Mutating a minibinder against ribosomal protein uL24

The target is large ribosomal subunit protein uL24 from Methylorubrum extorquens.

Target sequence: MAAKIKKGDTVVVLTGRDAGRSGEVIQVMPKEDKAFVRGVNLVKKHQRQTQNQEGGIISKEAAIQLSNIAVADANGKPTRVGFRILDDGRKVRFAKTTGDQIDG

Starting binder: SEAEEVLEAIEIVSAYTMRLIRRLENSGDDNDELIDRIMDISYNIINELRRLQAEVEEEEEDQ

The predicted pose of the binder on its target:
């Protein structure tokens, strides 16, 4: 079954502090209905210094709900995703705003 | 601060936009074109607010 949002997709954040920001999906967690998006939902974590590791404050992506992001269309705008079955039986995604196929 | 007020505006606009979109999706009517227009308008507003946020943050750092 084809998922609406896949690793490697460019997405736009729809709500929250990062609304309007875009990024590439790093990882999808389908059972939790979440994803990690590069540069989005950054949190700061204090990391203690050890002999092998320099300590300090680091930033890393926290998971974001899939319902709060949308695939970016060819114009970079958020779009809803539809599905179409091709003549060879493949199910592919298309952008509802432009009608363009997202999958190759 | 002014920067925090702009961020709050971004959060408010985005929250109401999603609430409206979900209400339209659940209405049982064919609202696809309206939803697409609302998403586009909201995206443009949020982008302008983020440009303002950057300007305000630069000014506050210079104080």
């Amino acid at each position: 079954m084809a998922a609406k949002i896949k690793k490697g997709d460019t997405v736009v954040v729809l709500t929250g502090r990062d609304a309007g920001r875009s990024g590439e999906v790093i990882q999808v967690m389908p059972k939790e209905d979440k994803a990690f998006v590069r540069g989005v939902n950054l949190v700061k974590k204090h990391q203690r210094q050890t002999q092998n590791q320099e300590g300090g404050i680091i930033s890393k992506e926290a998971a974001i709900q899939l319902s709060n992001i949308a695939v970016a269309d060819a114009n970079g705008k958020p779009t809803r995703v539809g599905f179409r079955i091709l003549d060879d039986g493949r199910k592919v995604r298309f952008a509802k705003t432009t009608g363009d196929q997202i999958d190759g | 601060s002014e920067a925090e007020e702009v961020l709050e505006a971004i959060e408010i606009v985005s929250a109401y936009t999603m609430r409206l979109i979900r209400r339209l999706e659940n209405s049982g009517d064919d609202n696809d074109e309206l939803i697409d227009r609302i998403m586009d308008i909201s995206y443009n507003i949020i982008n302008e607010l983020r440009r303002l946020q950057a300007e305000v943050e630069e000014e506050e750092e210079d104080q």

All structures here are computed, and so is every verdict on whether a mutation strengthens, weakens or maintains binding; nothing is measured.

1. Q: What happens when the starting binder takes Glu25Gln in helix 1 and Ile35Tyr in helix 2? A: The variant comes out level in the prediction, so the start remains the current lead. Tyrosine rests against target Arg80 as isoleucine does, while Gln25 gives up the glutamate's marginal contact with it. Nearby, binder Asp32 loses a hydrogen bond to Arg80, and binder Tyr43 shifts from target Val12 and Gly76 toward Leu14. Neither mutation's effect can be separated out.

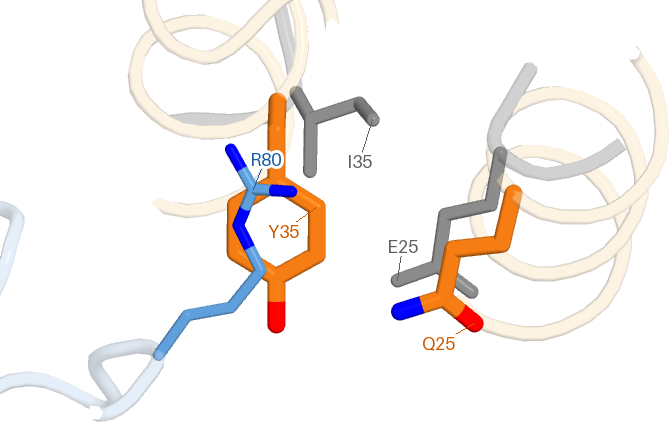
Ile35Tyr and Glu25Gln with target Arg80; close-ups show old side chains in gray, new ones in orange and target residues in blue. Only one of the repeated predictions is pictured each time, with dashes for its possible hydrogen bonds; the text follows the consensus of the predictions, so the two can differ.

2. Q: How does Asp40Ser, in helix 2, fare? A: Predicted binding is about unchanged, and the mutation is dropped. Short, neutral serine only grazes target Lys77, with which aspartate forms a salt bridge. That bridge may be dispensable, or offset by a new one between binder Asp32 and target Lys96.

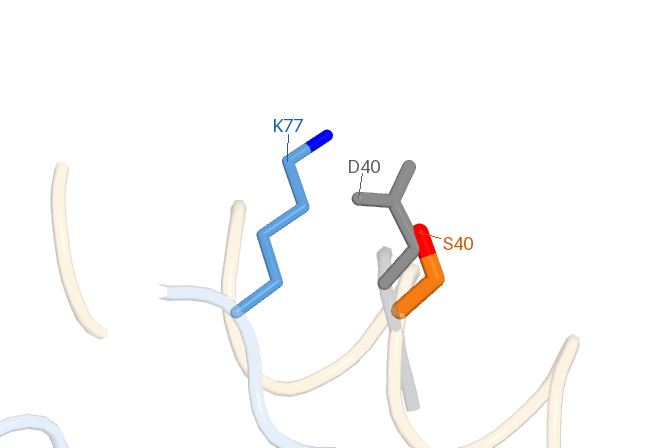
Asp40Ser with target Lys77.

3. Q: What does Arg22Ser do in helix 1? A: It ties with the current lead in the prediction and is not kept. Arginine hydrogen-bonds to target Ser67, whereas serine makes no lasting contact, suggesting that this bond contributes little.

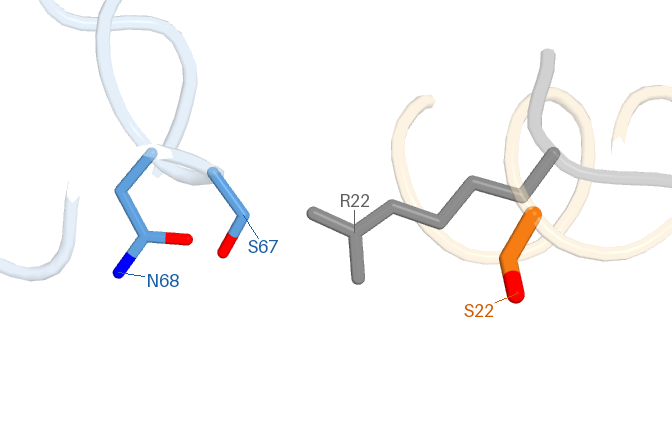
Arg22Ser with target Ser67 and Asn68.

4. Q: What about Ser14Gly and Ala15Gly together in helix 1? A: The prediction puts the pair about even with the current lead, which stays. Ser14 hydrogen-bonds to target Thr15 and the Gly16 backbone, and Ala15 just brushes Thr15. Both glycines instead bond to Thr15 through their backbones. Elsewhere, binder Asp32 and Asp36 lose bonds to target Arg80 while Asp32 gains Lys96, so gains and losses may cancel.

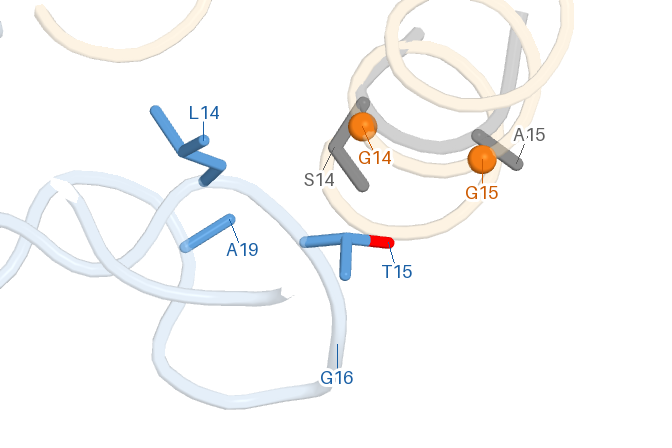
Ser14Gly and Ala15Gly with target Leu14, Thr15, Gly16 and Ala19.

5. Q: Where does Asp36Gln, in helix 2, leave the design? A: It comes out far ahead in the prediction and becomes the current lead. Aspartate forms a salt bridge with target Arg80. The longer, neutral glutamine hydrogen-bonds to the backbone of target Pro78 and Arg80 and lies against Arg80 and Thr97. Its amide can donate hydrogen bonds as well as accept them, which probably suits this loop better. Charge pairs also rearrange: binder Glu25 picks up Arg80 and Asp32 picks up Lys96, while Asp40 releases Lys77.

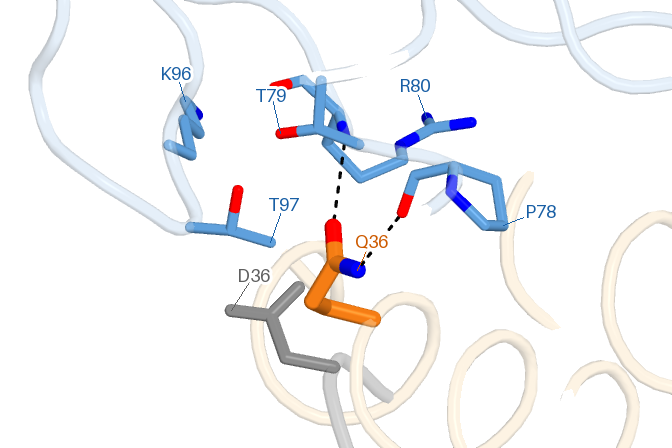
Asp36Gln with target Pro78, Thr79, Arg80, Lys96 and Thr97.

6. Q: How does Ser14Gly do alone, with Gln36 in place? A: This variant comes out ahead in the prediction and takes over as the current lead. Serine's contacts with target Thr15 and Gly16 give way to a hydrogen bond from the binder's backbone to Thr15. Glycine usually destabilizes a helix, but here the absent side chain may let the target loop sit closer. Variant 4 differs at both positions 15 and 36, so its tie cannot be pinned on Ala15Gly.

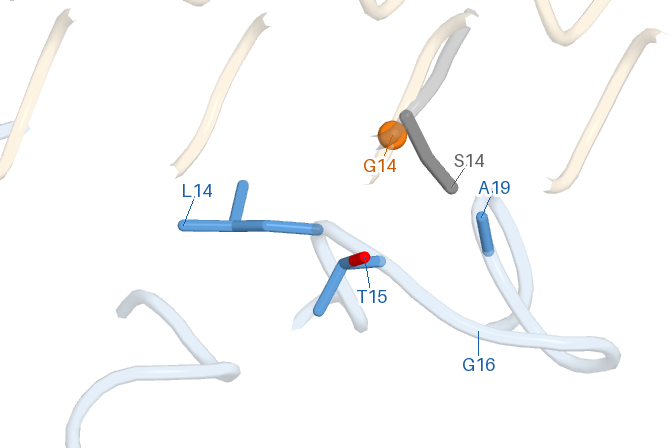
Ser14Gly with target Leu14, Thr15, Gly16 and Ala19.

7. Q: What comes of Asp32Glu in helix 2? A: The prediction shows no real difference, and Asp32 stays. Both acids form salt bridges with target Arg80 and Lys96, though glutamate loses aspartate's packing against Arg80. Charge seems to matter more here than length.

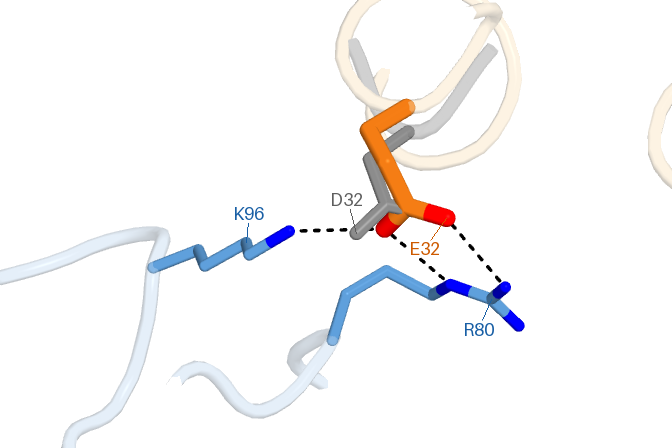
Asp32Glu with target Arg80 and Lys96.

8. Q: And Leu7Glu, early in helix 1? A: It draws level in the prediction and is set aside. Leucine leans on target Arg17, while glutamate hardly reaches it and forms no salt bridge despite the opposite charge. The leucine's packing appears to be worth little.

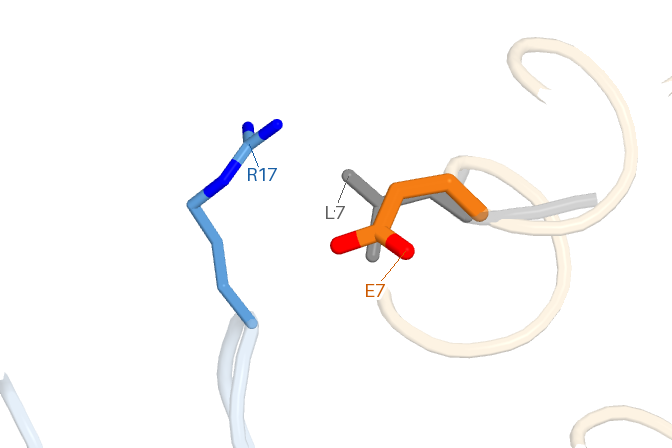
Leu7Glu with target Arg17.

9. Q: What is the effect of Met18Gln in helix 1? A: The variant comes out behind in the prediction, so Met18 stays. Methionine nestles against target Leu14 and Thr15. Glutamine, similar in size but polar, instead hydrogen-bonds to target Asn68 and the Ser67 backbone. These bonds apparently do not repay the lost hydrophobic contact.

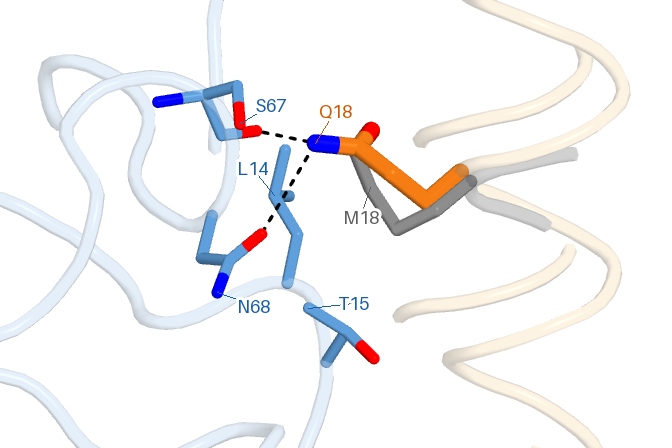
Met18Gln with target Leu14, Thr15, Ser67 and Asn68.

10. Q: How does Arg50Met, in helix 2, compare? A: In the prediction it falls behind the current lead and is discarded. Arginine hydrogen-bonds to the backbone of target Arg17 and Ala19, though it sits near the like charge of target Arg21. Methionine removes that repulsion and touches Gly20, but its side chain cannot donate hydrogen bonds. The backbone bonds seem to outweigh the repulsion.

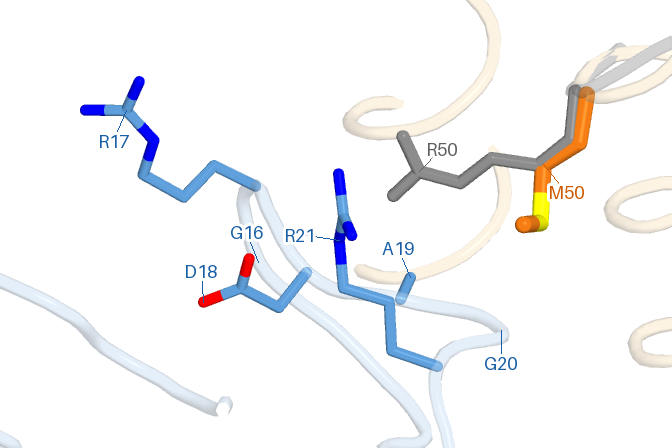
Arg50Met with the target stretch from Gly16 to Arg21.

11. Q: What follows from Ile35Glu in helix 2? A: It comes out far behind in the prediction, and Ile35 is retained. Glutamate keeps isoleucine's contact with target Arg80 and adds a salt bridge. Binder Asp32 stops packing against Arg80, and binder Met39 gains target Leu14. These contacts do not explain so large a drop. Possibly another acid is costly where binder Glu25 and Asp32 already pair with Arg80, which would fit the tolerance of uncharged tyrosine in variant 1.

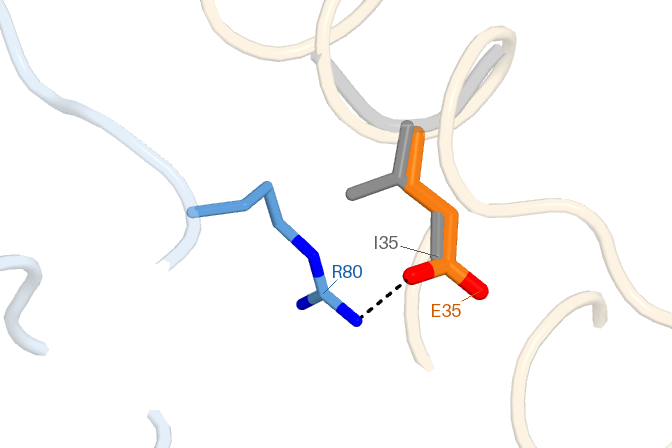
Ile35Glu with target Arg80.

12. Q: What do Leu7Gln in helix 1 and Arg37Met in helix 2 do together? A: They come out ahead in the prediction, and both pass into the current lead. Gln7 replaces leucine's packing against target Arg17 with a hydrogen bond to its backbone. Position 37 has no stable target contact as either residue. Binder Glu11 also gains contact with target Gly16, and Met39 with Leu14. The new bond may help, as may removing a positive charge when the target site is basic, but neither mutation is tested alone.

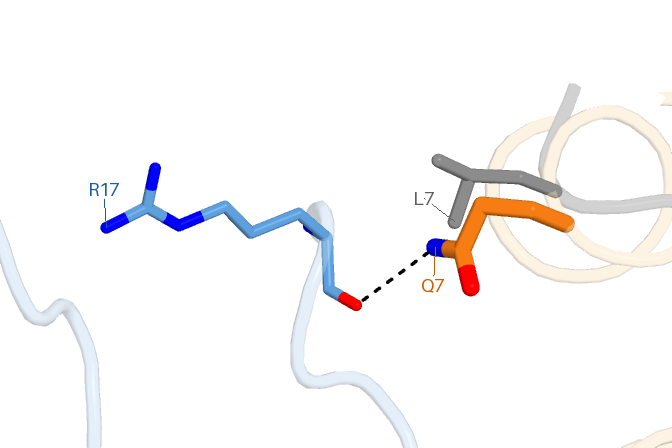
Leu7Gln with target Arg17.

13. Q: What does Ala15Gly do beside Gly14 in helix 1? A: The variant is neither ahead nor behind in the prediction, so Ala15 remains. Both residues only skim target Thr15, and the methyl group seems to matter little.

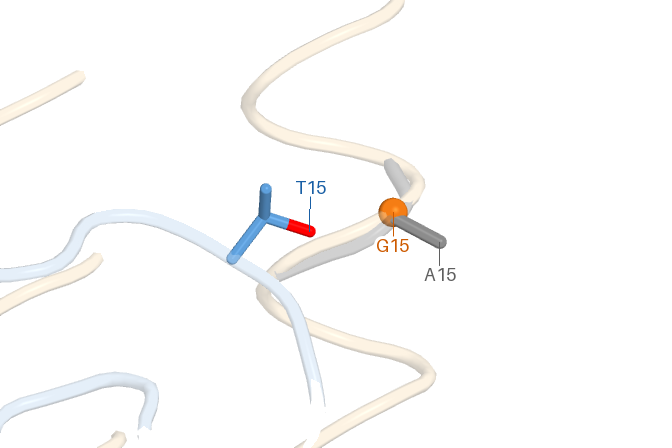
Ala15Gly with target Thr15.

14. Q: How does Arg22Gln, in helix 1, turn out? A: Predicted binding holds about steady, and the current lead stands. Arg22, now hydrogen-bonded to target Asn68, gives way to a glutamine with no persistent contact. As with serine, losing arginine's bond appears to cost little.

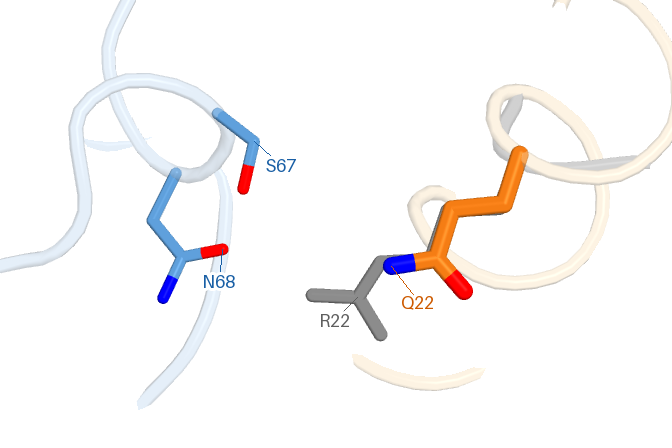
Arg22Gln with target Ser67 and Asn68.

15. Q: What does Asp32Glu do with Gly14, Gln7 and Met37 all present? A: It comes out level again in the prediction and is not adopted. The salt bridges to target Arg80 and Lys96 survive, while packing against Arg80 lapses, as does binder Met39's contact with target Leu14. Either acid seems to serve.

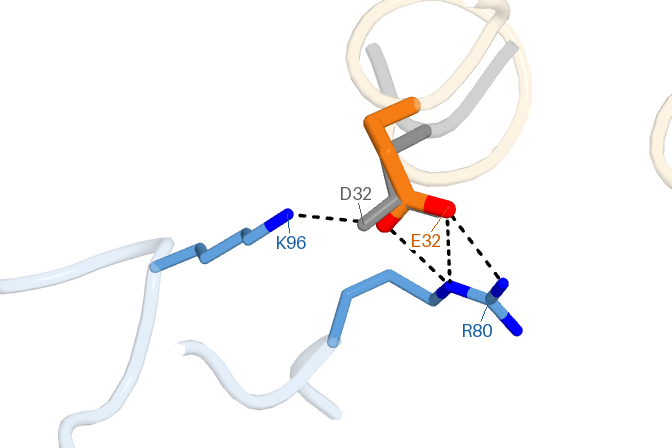
Asp32Glu with target Arg80 and Lys96.

16. Q: What about Gln7Trp in helix 1 with Tyr43Glu in helix 2? A: The pair lands far behind in the prediction and is rejected. In the current lead, Gln7 bonds to the backbone of target Arg17, and Tyr43 lies against target Val12, Lys77 and Pro78 while hydrogen-bonding to the Gly76 backbone. The variant cannot be placed reliably on the target, so its contacts are unknown. Swapping a well-packed ring for a charge is a plausible cause, but the bulky tryptophan could also be responsible.

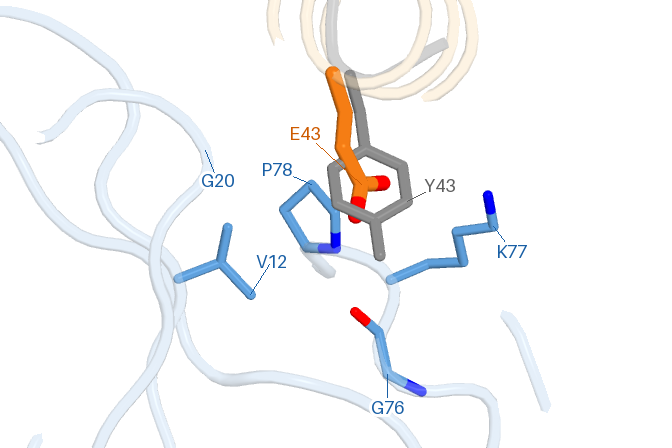
Tyr43Glu with target Val12, Gly20, Gly76, Lys77 and Pro78.

The best design overall is variant 12, carrying Leu7Gln, Ser14Gly, Asp36Gln and Arg37Met. It comes out far ahead of the start in the prediction, with a confidently modelled interface.

Final binder: SEAEEVQEAIEIVGAYTMRLIRRLENSGDDNDELIQMIMDISYNIINELRRLQAEVEEEEEDQ

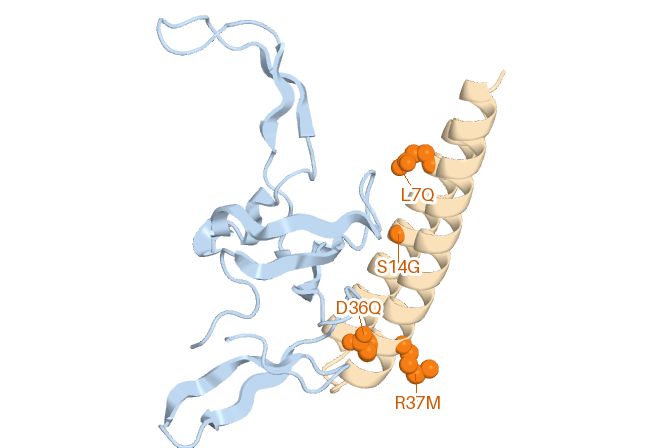
The final complex, with the target in pale blue, the binder in pale orange and side chains that differ from the start as orange spheres.

So what does this target want? The predictions favor a binder that hydrogen-bonds to the backbone of its loops. Along the target's Leu14 to Ala19 loop, that means glycine at binder position 14 and arginine at 50, alongside hydrophobic methionine at 18. Glutamine at 7 fits the pattern, though its gain is shared with Met37.

Around target Pro78 and Arg80, the predictions favor glutamine at binder position 36, the largest single gain, and an uncharged packing residue at 35. Either acid works at 32. Met39 and Tyr43 make broad contacts and look worth keeping, although neither is tested alone. Binder positions 15, 22 and 40 tolerate the substitutions tried.

The predictions argue against trading Met18's packing for polar bonds, giving up Arg50's backbone bonds, or combining Trp7 with Glu43. They also warn against adding acids simply because the site is basic: at positions 35 and 36, the residue that forms a salt bridge with Arg80 comes out far behind an uncharged one.